# Designing an antibody Fv against an Actinomadura anti-sigma factor antagonist

The target is an anti-sigma factor antagonist from Actinomadura: MTSADRPAPPTGLSRERRPGATVVALRGELDMATAPALREALRIALRDPGALVVIDLADVTFCDASGLALLVGTRRRTEREGAAVVLAAPRPHLARLLEISGLDRYFSVHRTVEAAGLAGPGGGSAAA

The starting Fv, numbered sequentially along its heavy (HC) and light (LC) chains: VH: QVQLQQSAAELARPGASVKMSCKASGYTFTYHKMHWVKQRPGQGLEWIGYIYSLKDEIEYNQNFKDKTTLTADKSSSTAYMQLNSLTSEDSAVYYCARRGERRNSFYWGQGTLVTVSA VL: DIVLTQSPASLAVSLGQRATISCRASESVSEDGDSYLNWFQQTPGQPPKLLIYGASNLNSGVPARFSGSGSGTDFSLNIHPMEEDDTAMYFCQQHYDSALTFGGGTKLEIK

Here is the predicted structure of the unmutated complex.
Amino acid sequence: MTSADRPAPPTGLSRERRPGATVVALRGELDMATAPALREALRIALRDPGALVVIDLADVTFCDASGLALLVGTRRRTEREGAAVVLAAPRPHLARLLEISGLDRYFSVHRTVEAAGLAGPGGGSAAA
Amino acid sequence: QVQLQQSAAELARPGASVKMSCKASGYTFTYHKMHWVKQRPGQGLEWIGYIYSLKDEIEYNQNFKDKTTLTADKSSSTAYMQLNSLTSEDSAVYYCARRGERRNSFYWGQGTLVTVSA
Amino acid sequence: DIVLTQSPASLAVSLGQRATISCRASESVSEDGDSYLNWFQQTPGQPPKLLIYGASNLNSGVPARFSGSGSGTDFSLNIHPMEEDDTAMYFCQQHYDSALTFGGGTKLEIK
């Protein structure tokens, strides 16, 4: 099945703050053309992210090596801020790409955002 | 409140092994790397390595790779460090430490003193 | 591996004067305008205390006489005016990569 018969969602992201966590939903294509703008949007969206960042991949329709590098760079930057990063809901083609590249060992990958956001007992919010 | 409570001081003979603990509370243990740091009396701080329970990831400073073993028990939120083949050079205070969720926070345990004497 | 080199190893400063401690990284610890370089103070028998984060940001509760500057590979900690309570060891520490490496430390004393 090709993607030629289905319109791609517009490339972008949205952010949702939750107690002790930030969910960022990526959409569209993660490639050389989109990665620079997405990297900057992620940098801004993930300032002061709480204890956990969930990157929701449910609406990502394409990802190549530049897209994988974007995800890796996002983990590195977010960990410098003191937060954990997990991936949620990759479509089958992206899930396979993560497996082939070995990044399924580098990332904690969850089937749904809710499973990712609830991975740790005792809640994610820190008393400040 | 984040707290890192370390086990009591250890007195050991050369050639032995000791295992110390760092019990974490006040946060989700698996979300954060637990670092270990050595400080000999009057000396600087040496990074030993970390354990990251979310992905079962361990990284060692190369100088400590053959000296130390890092483990953790997720159910008790406790990190462990074992020192092997002790010599007098291993006599030091050992800290567990964790970066906070913000750049302006960093948490240290109180330290575990290890004394290696014949 | 990133190596941090502090200088001087020891410094004696008269009350009220300026103390300056430098830290040089073997490779950049800065990216996108952010520096991943901290300064810690340590008194004997206690764990280190975070003074400065992000090279130049004063941590909560730290007196304004402490300041930090620098980017890339070259950083400085300044204390002005020097007070008796500032007698301690001072360490720079980077967290740009996965390691938490420290400078060798500077012993600061009142002259």

All structures and binding outcomes here are predictions from modeled complexes, not measurements.

## Round 1: HC R103K and LC Y36F

HC R103 forms a salt bridge with target E81, and LC Y36 rests against target R80. Can lysine and phenylalanine stand in for them?

The pair is predicted to be deleterious, so the starting Fv remains the working design. Phenylalanine still meets target R80, but lysine finds no lasting partner. Positive charge alone may not substitute for arginine's reach and broad guanidinium group.

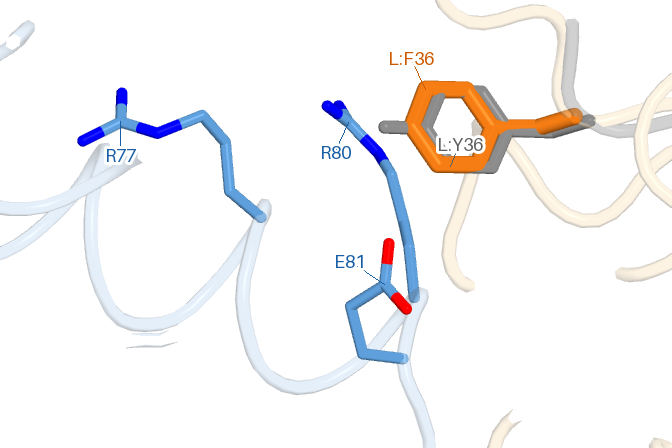
LC Y36F near target R77, R80 and E81, with the old side chain gray, the new one orange and target residues blue. Dashes in these pictures mark polar contacts in a single prediction; the text follows the consensus of the predictions, so the two can differ.

## Round 2: HC Y52F/G100L

HC Y52 grazes target R75, E79, A84 and V85, while HC G100 brushes target E81 and G82. What follows from making both more hydrophobic?

The variant is predicted to bind more weakly. In a shifted pose, phenylalanine lies against target A84 and V86, and HC H32 loses its hydrogen bond to the target G82 backbone. Either replacement could cause the movement.

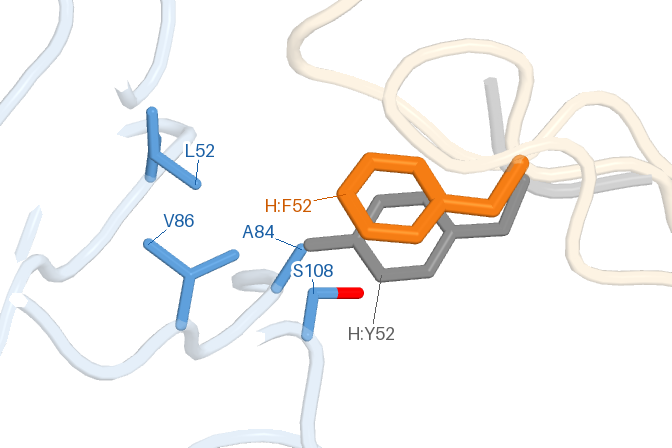
HC Y52F near target L52, A84, V86 and S108, with the old binder overlaid on the new pose.

## Round 3: HC K33N and LC Y36H

HC K33 pairs with target E79 but sits near the like charge of target R75, and LC Y36 contacts target R80. How do asparagine and histidine fare?

They make a far poorer predicted binder, with no reliable placement on the target. Losing the salt bridge is a plausible cause, though the smaller ring may also matter.

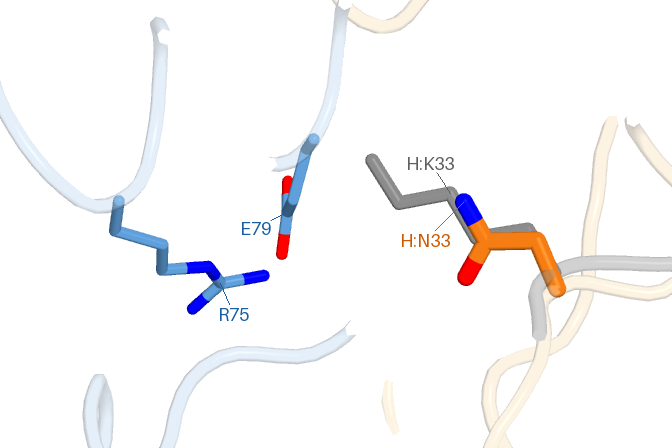
HC K33N overlaid on the earlier pose, beside target R75 and E79.

## Round 4: HC G100N and LC E31D

HC G100 lies at the edge of target E81 and G82, and LC E31 forms salt bridges with target R39, R77 and R80. What happens when the glycine gains a side chain and the acid shortens?

Binding is predicted to be much weaker. Aspartate reaches only target R80, asparagine makes no stable contact, and HC R103 loses its bridge to target E81. Glutamate's length may be needed to span the arginines, and asparagine may disturb CDR-H3.

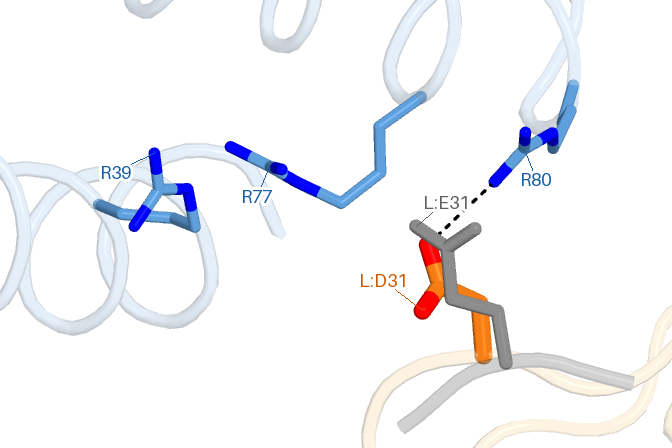
LC E31D with target R39, R77 and R80.

## Round 5: LC E31Y/Y36D

LC E31 engages target R39, R77 and R80, the last of which also touches LC Y36. Can an acid and a ring trade places?

The exchange is predicted to be strongly deleterious. No trustworthy pose emerges, so it is only an inference that the target's arginines need the acid in its original position.

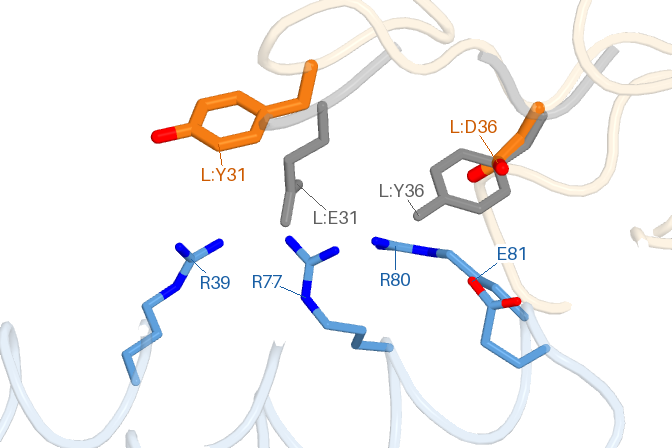
LC E31Y/Y36D overlaid on the earlier pose, with target R39, R77, R80 and E81.

## Round 6: HC G100S and LC Y36W

HC G100 skims target E81 and G82, and LC Y36 leans on target R80. What do a small polar residue and a larger ring bring?

The result is a poorer predicted binder. Tryptophan contacts target R77 and R80 and hydrogen-bonds to target E81, while serine remains peripheral. These contacts do not explain the decline, though every replacement of HC G100 so far accompanies a loss, suggesting that the loop prefers glycine.

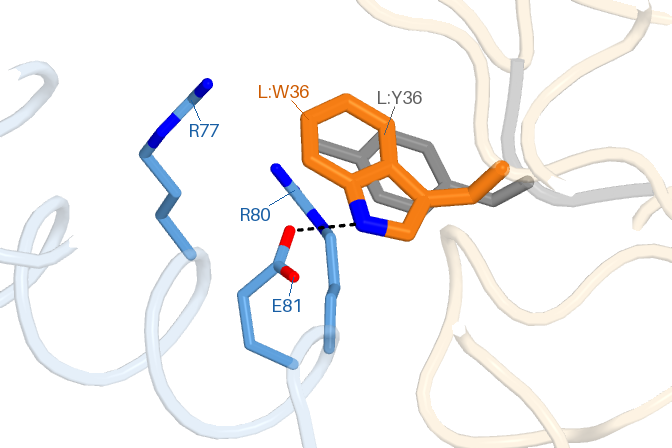
LC Y36W with target R77, R80 and E81.

## Round 7: HC T28R/E57A

HC T28 scarcely reaches target G123, whereas HC E57 forms a salt bridge with target R75. What is the effect of adding a base and removing an acid?

This variant is predicted to bind more weakly. Arginine hydrogen-bonds to the target G117 backbone, but alanine holds no contact. The new bond probably fails to repay the lost salt bridge.

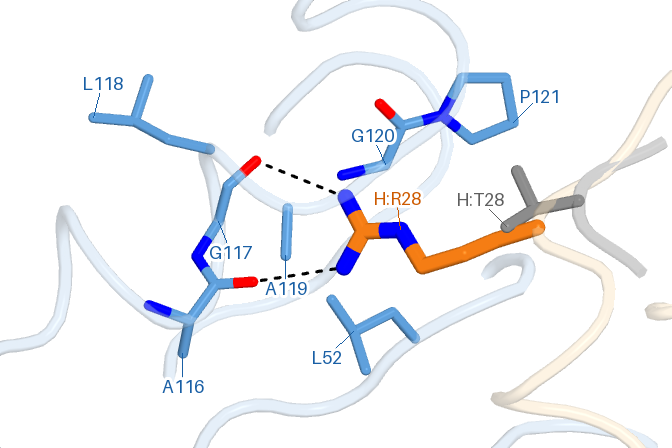
HC T28R near target L52 and A116 through P121.

## Round 8: HC L54I/E101L

HC L54 lightly touches target A84, V85, V86 and S108, and HC E101 sits against target G50 and A51. How do isoleucine and leucine compare?

Together they are predicted to be beneficial, and both enter the working design. Isoleucine settles against target V86, while leucine covers target G50, A51, G82 and A128. These small, nonpolar residues plausibly suit leucine better than a charged side chain, although neither replacement is tested alone.

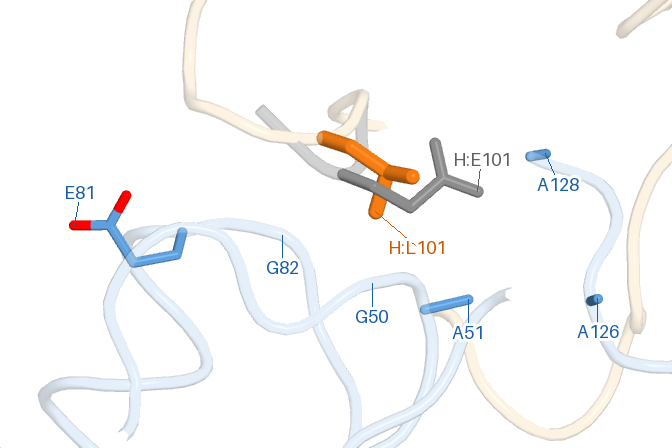
HC E101L with target G50, A51, E81, G82, A126 and A128.

## Round 9: HC K55H/R99L

HC K55 hydrogen-bonds to the target D104 backbone and lies along target R105, F107 and S108. HC R99 bonds to the backbone of target E79 and R80. What comes of replacing both bases?

The variant is predicted to bind more tightly and becomes the working design. Histidine contacts target R75 and F107 and hydrogen-bonds to the backbone and side chain of target S108. Leucine rests on target R80 and G82. Shedding positive charge beside an arginine-rich surface may add to the benefit of this packing.

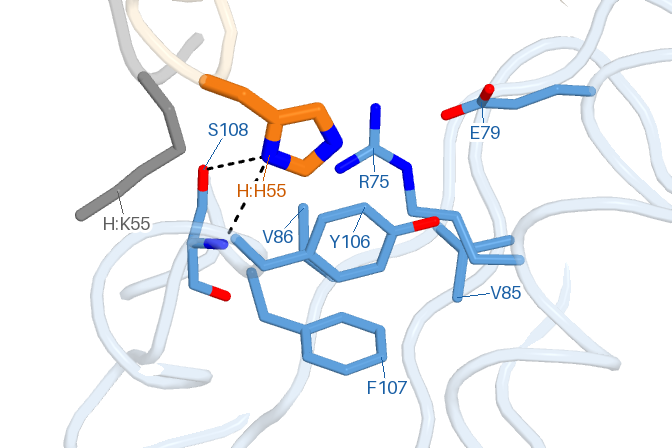
HC K55H with target R75, E79, V85, V86 and Y106 through S108.

## Round 10: HC L101E and LC A99P

HC L101 covers target G50, A51 and G82, while LC A99 has no regular partner. What if glutamate returns, alongside a proline in CDR-L3?

The combination is predicted to be deleterious. Glutamate keeps only target G82, proline makes no steady contact, and HC H32 loses its bond to the target backbone. This fits a nonpolar preference at HC position 101, though proline could act indirectly.

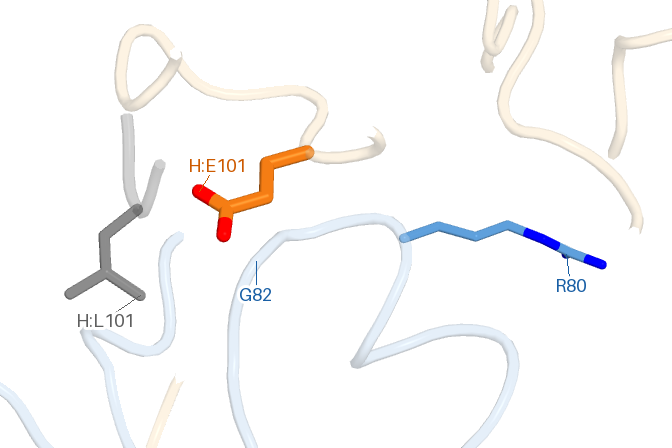
HC L101E near target R80 and G82, with the old binder overlaid on the new pose.

## Round 11: HC R102G and LC N59A

In the working design, neither HC R102 nor LC N59 consistently touches the target. Does trimming them matter?

It yields a better predicted binder, and both replacements are carried forward. The glycine backbone hydrogen-bonds to that of target E81, while alanine stays out of contact. Added flexibility or reduced positive charge may help CDR-H3 settle, but the alanine's share is unknown.

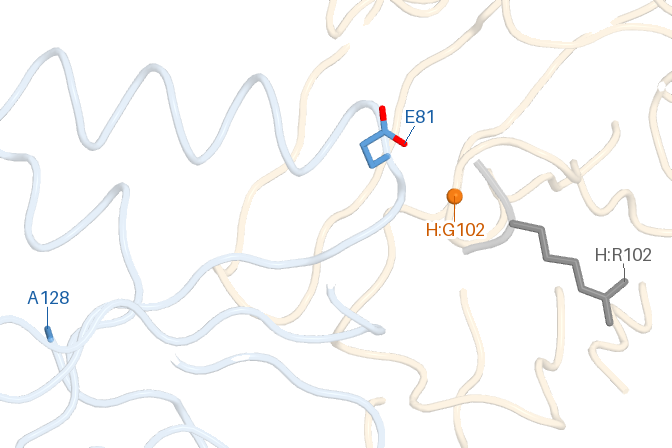
HC R102G with target E81 and A128.

## Round 12: HC I54L/G102R

HC I54 contacts target A84 and V86, and its backbone bonds to target S108. HC G102 bonds to the target E81 backbone. How do the original residues perform in this setting?

Restoring them is predicted to weaken binding. Leucine touches target V86 and S108, and HC H55 loses its bond to the target S108 side chain. Arginine keeps the backbone bond to target E81, so that bond does not require glycine, and the cost may lie partly in CDR-H2.

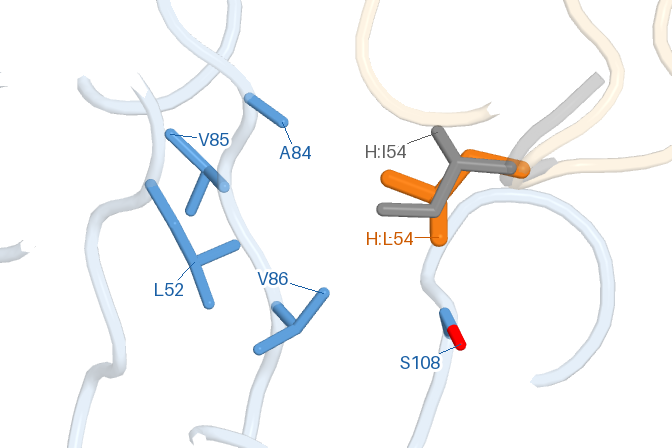
HC I54L with target L52, A84, V85, V86 and S108.

## Round 13: HC H55Y and LC Y36F

HC H55 lies against target R75 and F107 and hydrogen-bonds to target Y106 and S108. LC Y36 meets target R80. Are other rings equivalent here?

The variant is a poorer predicted binder. Phenylalanine retains target R80. Tyrosine still packs but bonds to the target V85 backbone instead, and HC I54 loses its bond to target S108. Histidine's size and ring nitrogens seem better matched to this site.

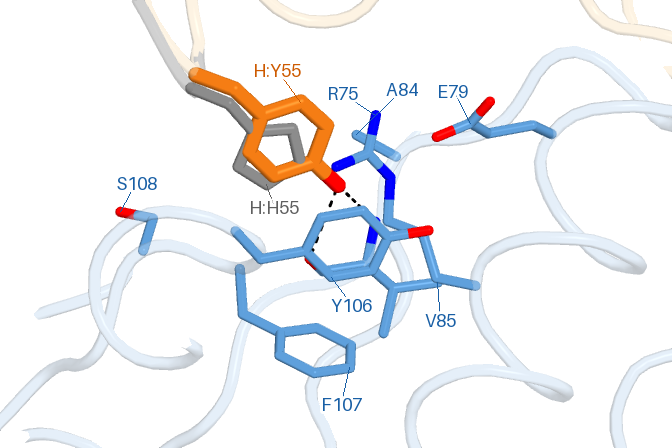
HC H55Y with target R75, E79, A84, V85 and Y106 through S108.

## Round 14: HC I54P/E57G

HC I54 engages target A84, V86 and S108, and HC E57 pairs with target R75. What do proline and glycine do in CDR-H2?

They are predicted to be severely deleterious. Neither maintains a target contact, and the pose moves. Proline restricts the backbone and lacks an amide hydrogen, while glycine removes the acid, so both loop shape and charge pairing probably suffer.

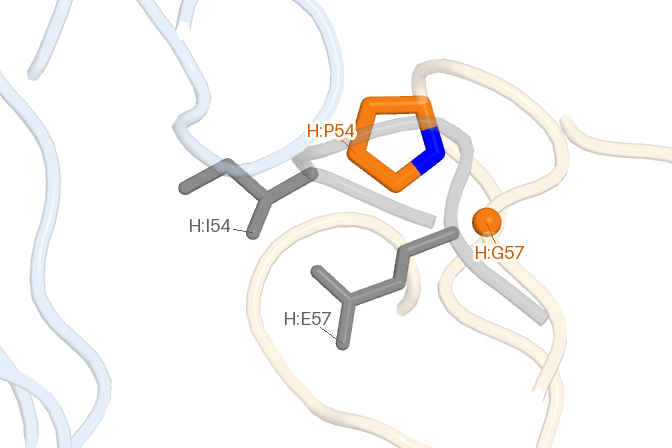
HC I54P/E57G with the old binder overlaid on the new pose and no target residue near enough to draw.

## Round 15: HC H55F/R103K

HC H55 hydrogen-bonds to target Y106 and S108, and HC R103 bridges to target E81. Is it enough to keep a ring and a positive charge?

The variant is predicted to bind far more weakly. Phenylalanine touches target R75 and S108 without hydrogen bonds, lysine again lacks a partner, and HC I54 lets go of target V86 and S108. Losing polar contacts at separate sites likely compounds the damage.

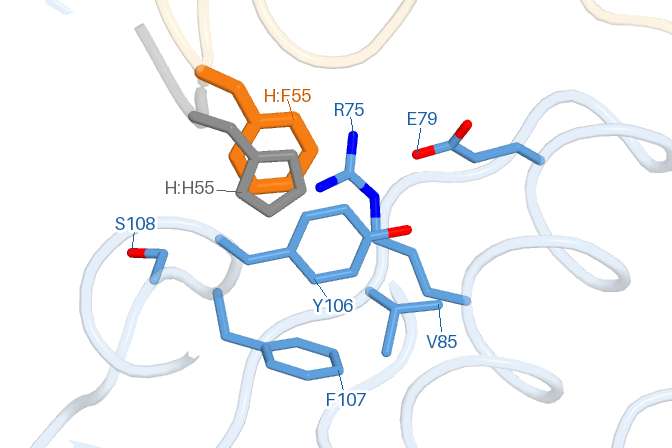
HC H55F with target R75, E79, V85 and Y106 through S108.

## Round 16: HC L101I and LC Y36W

HC L101 now covers target G50, A51 and A83, and LC Y36 rests on target R80. What changes with an isomer and a larger ring?

The pair is predicted to be roughly neutral, leaving the working design unchanged. Isoleucine keeps target G50 and A51, and tryptophan contacts target R80 and E81. Both seem tolerated, unless their effects cancel, which casts suspicion on HC G100S in round 6.

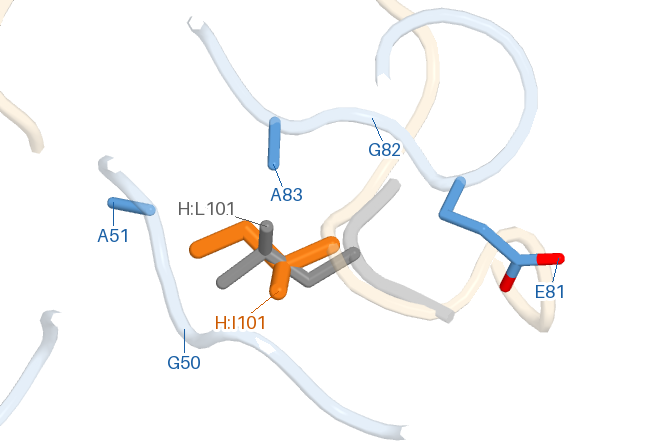
HC L101I with target G50, A51, E81, G82 and A83.

## Round 17: HC Y52R/L99Y

HC Y52 lies against target E79, and HC L99 against target R80 and G82. How does the interface respond to arginine and tyrosine?

A much poorer predicted binder results. Arginine bridges to target E79 and bonds to the target Y106 backbone, but approaches the positive target R75. Tyrosine only grazes target G82, and the pose shifts, pulling HC I54 off target V86 and S108. Repulsion, bulk or both may outweigh the new bonds.

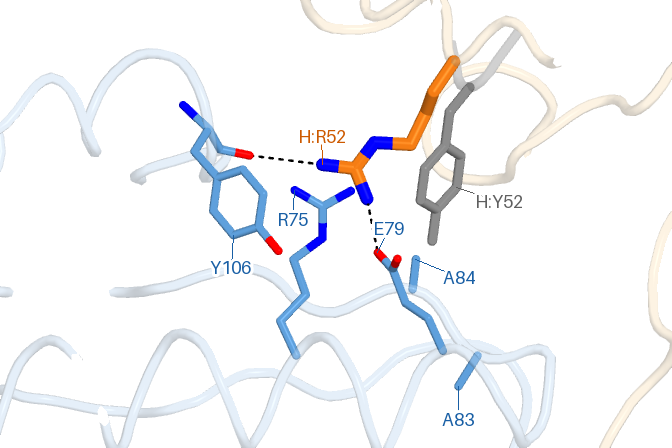
HC Y52R with target R75, E79, A83, A84 and Y106.

## The design with HC L54I/K55H/R99L/E101L/R102G and LC N59A

The working design from round 11 is the best overall, and a far better predicted binder than the start: VH: QVQLQQSAAELARPGASVKMSCKASGYTFTYHKMHWVKQRPGQGLEWIGYIYSIHDEIEYNQNFKDKTTLTADKSSSTAYMQLNSLTSEDSAVYYCARLGLGRNSFYWGQGTLVTVSA VL: DIVLTQSPASLAVSLGQRATISCRASESVSEDGDSYLNWFQQTPGQPPKLLIYGASNLASGVPARFSGSGSGTDFSLNIHPMEEDDTAMYFCQQHYDSALTFGGGTKLEIK

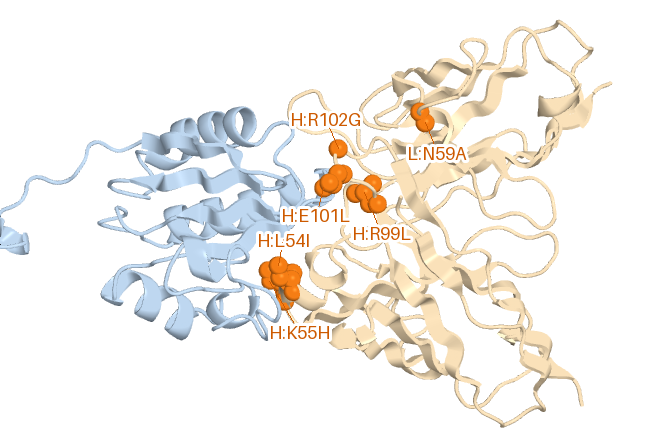
The final complex, with the target pale blue, the binder pale orange and side chains that differ from the start as orange spheres.

The predictions favor acids facing the target's helical arginines: LC E31 at target R39 and R80, LC D32 at target R39, and HC E57 at target R75. They favor bases where an acidic partner is in reach, with HC K33 at target E79 and HC R103 at target E81. LC Y36 and LC Y96 supply rings against target R80.

Along the target's loops and strands, the preferred side chains are aliphatic: isoleucine at HC 54, leucine at HC 99, and leucine or isoleucine at HC 101. Histidine at HC 55 combines packing with hydrogen bonds to target S108, and glycine appears to suit HC 100 and HC 102.

Because the replacements come in pairs, these individual preferences remain inferences. The predictions argue against shortening or removing salt-bridging side chains, exchanging HC H55 for a larger ring, putting proline at HC 54, and adding positive charge beside target R75.